# Shaping a helical minibinder against a PcfJ domain-containing protein

The starting design was a 66-residue minibinder with two helices and no reliably predicted way of sitting on its target, a PcfJ domain-containing protein from Avibacterium endocarditidis. Nothing was tested at the bench: all structures and effects on binding were a model's predictions.

Target sequence, possibly a single domain: MVERSELWHRRLLEEQQRREDEIHQQQLLKSWDGYIPYYKIKEVEFTALTTGKALYEEGQRMRHCIFTYTERCHAGCYLVFSVKYAEKLGKEVKQHYSTLGLYRNKQNQQWQIEQHRGKSNQSVSQYLEYIAKQFCLVLNDSLCVNNQAKMN

Starting binder: SAEEEFKELHREADQMMQILDEMYEKLKKEKGGEDSEELEKIYEKIRYKIYIKFFIKQIKVFKKNQ

Each mutant was compared with the parent, the best design up to that point.

## Helix 2 and the target surface around R63 and E20

The mutation E44->N, on binder helix 2, left predicted binding about the same. Trading the acid for a neutral amide gave the binder no settled position, and the parent stayed.

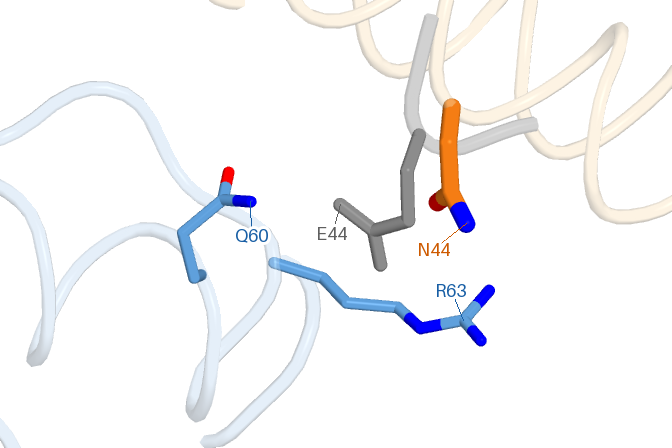
E44->N near target Q60 and R63, with the old side chain gray, the new one orange and target residues blue. In every panel, a dashed line is a polar contact in that particular model; only those that persist from model to model count as bonds in the text.

With K49->R, on the same helix, predicted binding was far stronger. The binder now took a defined position, with R49 lying against target Q17 and forming salt bridges to target E20 and D21. Lysine is also positive, so the gain probably came from arginine's broad guanidinium group, which can span neighbouring acids. This mutant became the parent.

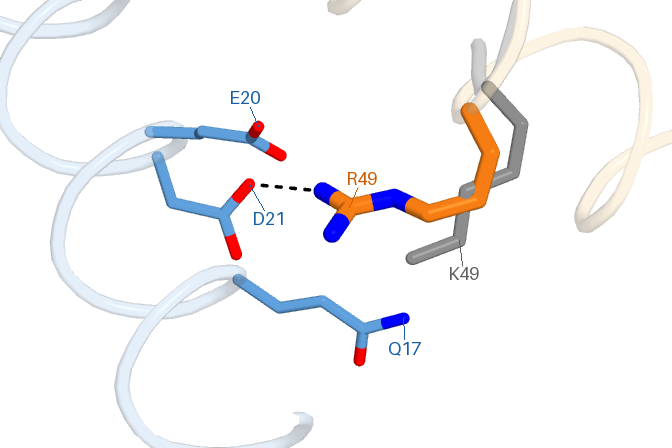
K49->R with target Q17, E20 and D21.

R49->M sent computed binding sharply down. Methionine is long but cannot form salt bridges, and the binder's placement became uncertain again. Apparently neither length nor charge alone could replace arginine, which was retained.

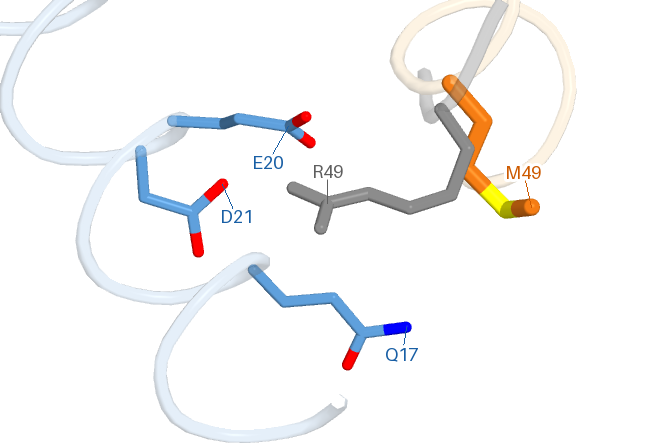
R49->M with target Q17, E20 and D21.

One turn along, I52->L was expected to hurt. Both isomers rested on target E20 and H24, but contacts shifted elsewhere: binder E44 gained a salt bridge to target R63, while binder A13 and D14 lost target C65. The altered branching may have nudged the whole binder.

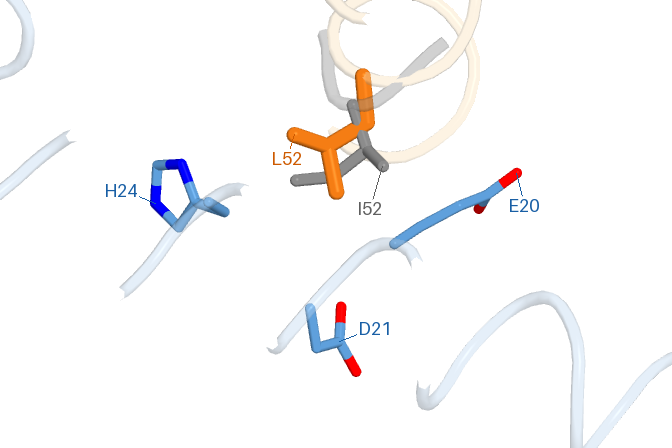
I52->L with target E20, D21 and H24.

## The binder's ends and target R72

The double mutant F6->N and R49->M was predicted to destabilize the complex greatly. In the parent, F6 on helix 1 leaned on target R72 and R49 paired with the target's acids; the mutant had no dependable placement. R49->M had done that alone, so the effect of F6->N could not be read.

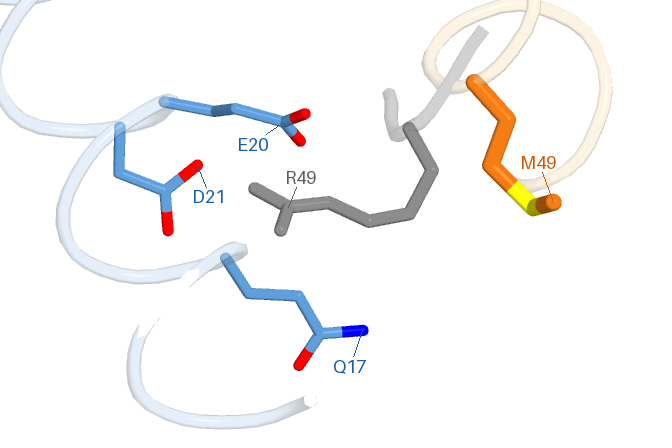
R49->M in the double mutant, with target Q17, E20 and D21.

Near the end of helix 2, F62->W weakened predicted binding. The larger ring met the same target residues, E71, R72 and A75. Elsewhere, contacts with target R63 appeared, but binder D14, F54 and F55 lost packing on target C65, F67 and H24, respectively. The cost may have lain in that rearrangement.

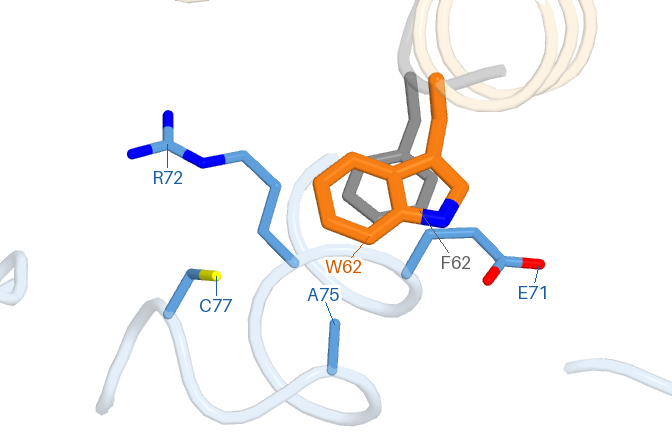
F62->W with target E71, R72 and A75.

## The target loop at R63 to C65 and its neighbours

On helix 1, D14->Q raised computed binding. Aspartate had touched target C65 and hydrogen-bonded to its backbone and to target N121. Glutamine kept the backbone bond and packed against target H64, C65 and N121, suggesting that a neutral amide suited this site better than an acid. Q14 was carried forward.

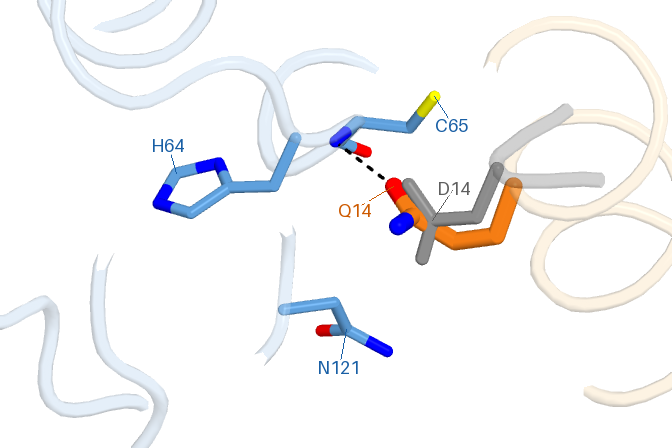
D14->Q with target H64, C65 and N121.

R47->T, on helix 2, was predicted to destabilize the complex. It removed a positive charge from beside target R63, but threonine made no lasting contact. Binder Y51 also lost target H24, and binder F54 lost target F67. Those losses seemingly outweighed any relief from repulsion.

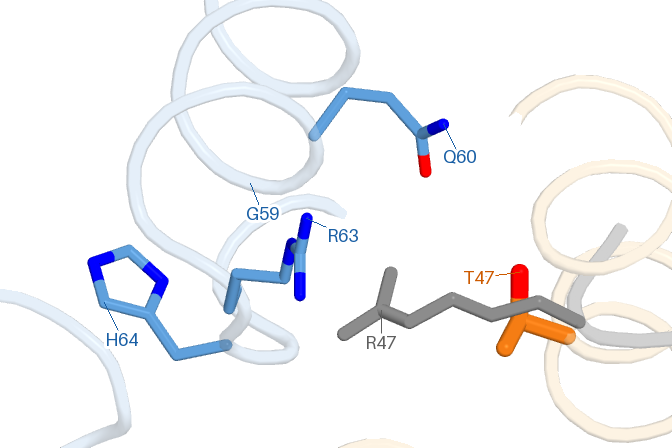
R47->T with target G59, Q60, R63 and H64.

When R47->V was combined with Q58->R, predicted binding was much weaker. Valine did not engage the target steadily. Binder Q58 had packed on target T68 and E71 and bonded to the E71 backbone; arginine instead bonded to T68 and lay against T68 and Y69. Binder Y51 again lost target H24. New salt bridges elsewhere did not compensate, and neither mutation could be blamed alone.

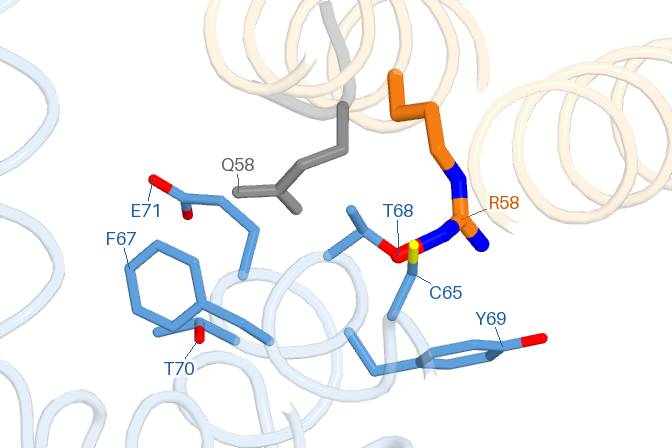
Q58->R with target T68, Y69 and E71 among the surrounding residues.

## Side chains facing target E20 and C65

I52->S was expected to help. Serine kept the contact with target E20 and gave up H24. Binder R47 now hydrogen-bonded to the backbone of target H64 rather than crowding R63, and binder F6 and Y48 gained packing on target Y69 and D21, although R49 left target Q17. A small side chain plausibly let the helix settle more comfortably. This mutant became the parent.

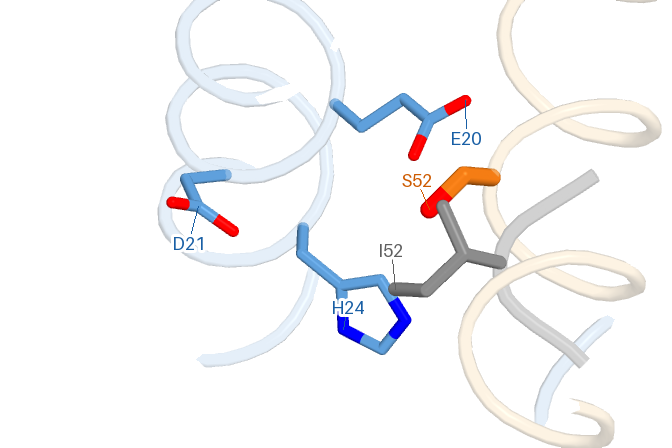
I52->S with target E20, D21 and H24.

Q14->N made no appreciable difference to computed binding. In this parent, glutamine simply rested on target C65; asparagine did too, adding a hydrogen bond to target N121. Either amide seemed acceptable, and Q14 stayed.

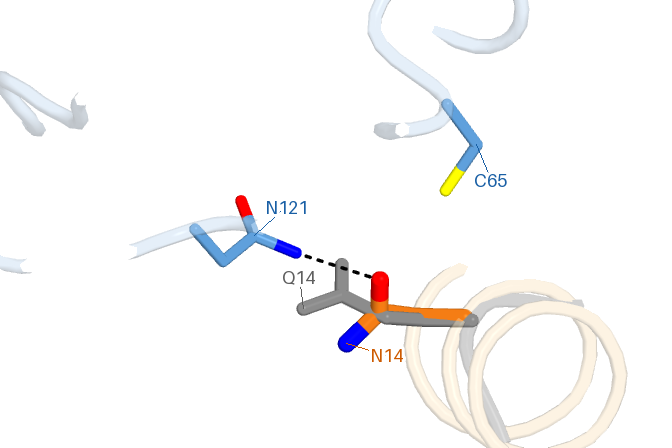
Q14->N with target C65 and N121.

With S52->R, computed binding went down steeply. Arginine still touched target E20 and added salt bridges to E20 and D21, while binder F55 lost target I23. The contacts alone did not explain so large a drop, but serine's advantage over isoleucine, leucine and arginine suggested that small size mattered more here than complementary charge.

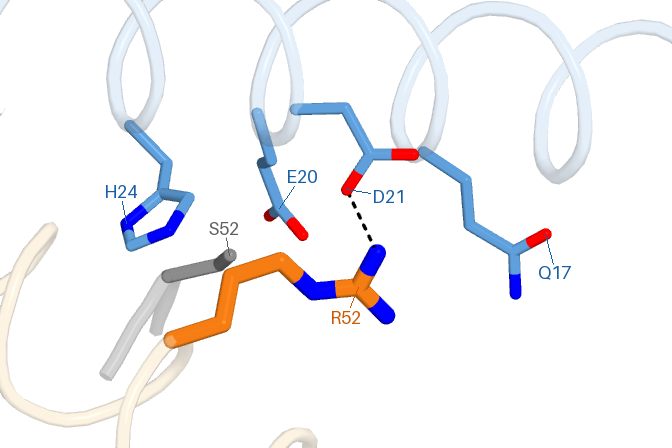
S52->R with target Q17, E20, D21 and H24.

## The target surface from Q60 to R72

F54->L, on helix 2, was expected to hurt badly. Leucine contacted target T68 as phenylalanine had, and the only loss was binder Q58's packing on target E71. The flat ring may have provided a better fit, though the contacts gave little explanation.

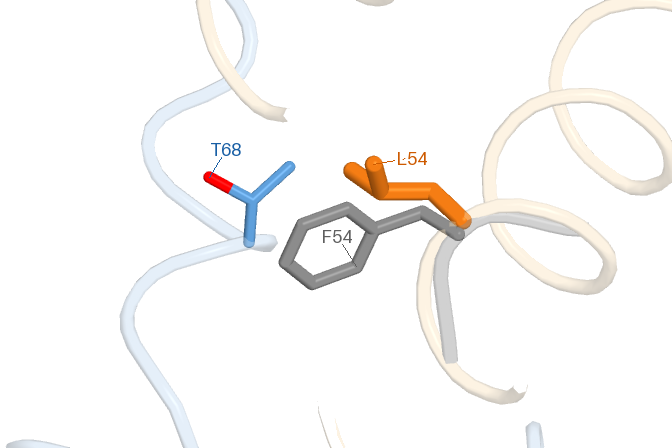
F54->L with target T68.

Next door, F55->L made predicted binding far weaker. Phenylalanine had spanned two target helices, touching I23 and Q27 on one and F67 and T68 on the other. Leucine missed I23, and binder H10 and F54 lost interactions with T68. The ring's reach was probably needed to fill this space.

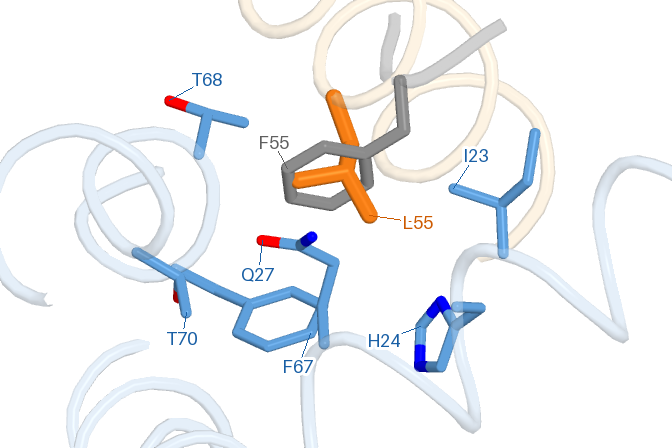
F55->L with target I23, Q27, F67 and T68.

Computed binding fell with R47->H. Arginine had hydrogen-bonded to target Q60 and to the backbone of G59 and H64, whereas histidine merely lay against Q60. Like threonine and valine, it was probably too short to take arginine's place.

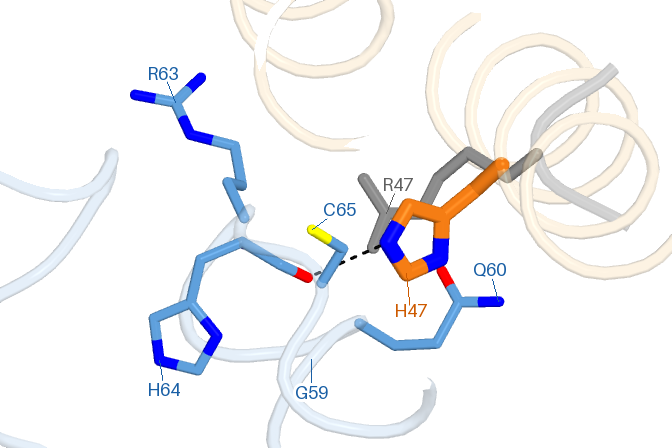
R47->H with target G59, Q60, R63 and H64.

Together, E3->V and F54->Y were predicted to destabilize the complex severely. The parent had a salt bridge from E3, on helix 1, to target R72, and F54 sat on target T68. The mutant could not be placed with confidence. The lost charge, the added hydroxyl or both could have been responsible.

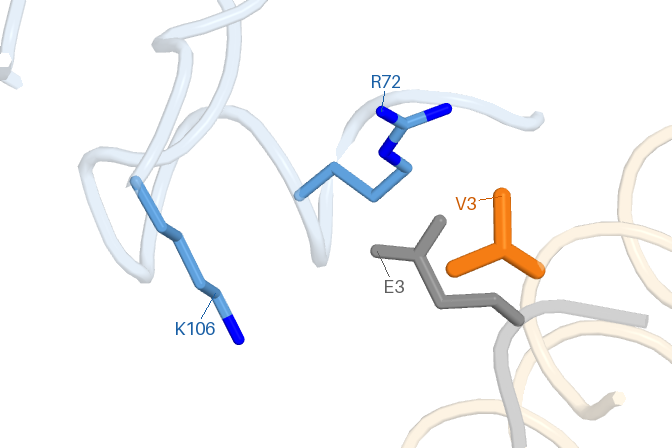
E3->V with target R72 and K106.

H10->F, also on helix 1, lowered computed binding. Histidine had packed on target C65 and Y69 and hydrogen-bonded to T68. Phenylalanine touched target T68, Y69 and R72 but could not make that bond, and binder F6 lost Y69 and R72, perhaps through competition between the rings. The parent was kept.

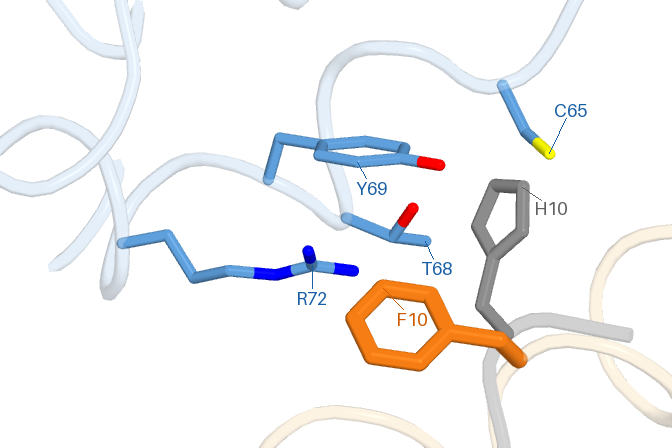
H10->F with target C65, T68, Y69 and R72.

## Helix 2 opposite target H24 and E71

The pair Y48->I and F62->M was predicted to stabilize the complex. Tyrosine had packed against and hydrogen-bonded with target D21 and H24; isoleucine kept only the H24 packing. F62 had no persistent contact in this parent, and methionine just grazed target E71.

Elsewhere, binder E44 gained a hydrogen bond to target Y56, and binder S52 one to the backbone of target E20. Binder F55 exchanged target I23 for T70, while R47 lost its bonds to target Q60 and H64. The benefit may have come from reseating helix 2, but could not be assigned to either mutation. Both were kept.

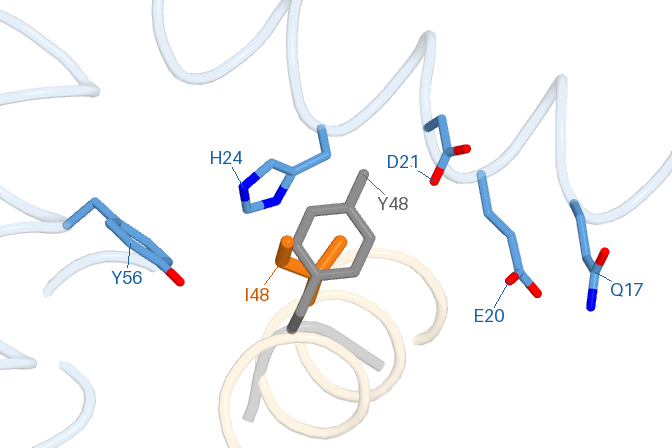
Y48->I with target D21, H24 and Y56.

## The whole interface

The best design carried D14->Q, Y48->I, K49->R, I52->S and F62->M. Its interface was confidently modelled, and its predicted binding was far stronger than that of the starting design.

Final binder: SAEEEFKELHREAQQMMQILDEMYEKLKKEKGGEDSEELEKIYEKIRIRIYSKFFIKQIKVMKKNQ

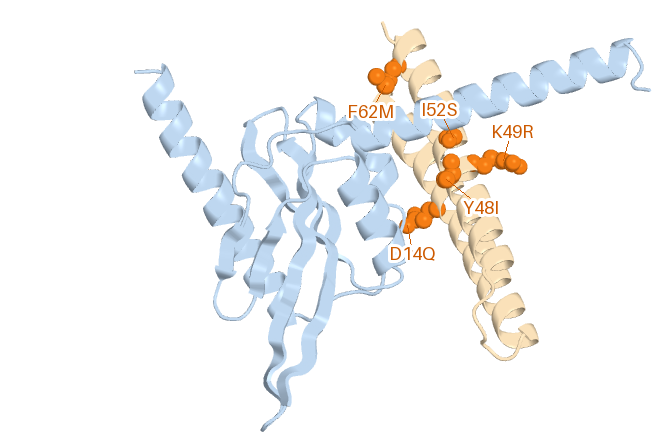
The final complex, with the target pale blue, the binder pale orange and side chains that differ from the start as orange spheres.

The predictions favored an aromatic core over target C65 to T70, built from binder F6, H10, Y51, F54 and F55. Positions 54 and 55 did much better with phenylalanine than leucine, and position 10 did better with a ring able to hydrogen-bond to target T68. Around this core, the favored binder residues were a neutral amide at 14, a long arginine at 47 and a small serine at 52. Isoleucine at 48 and methionine at 62 were supported only as a pair. Binder E3 and E25 supplied salt bridges to target R72 and R63, though neither was tested alone.

Arginine at binder position 49, facing target E20 and D21, first gave the complex a defined arrangement, although it was not among the final design's steady contacts. The predictions argued against methionine there, bulk at 52 even when it added salt bridges, shorter side chains at 47 and tryptophan at 62.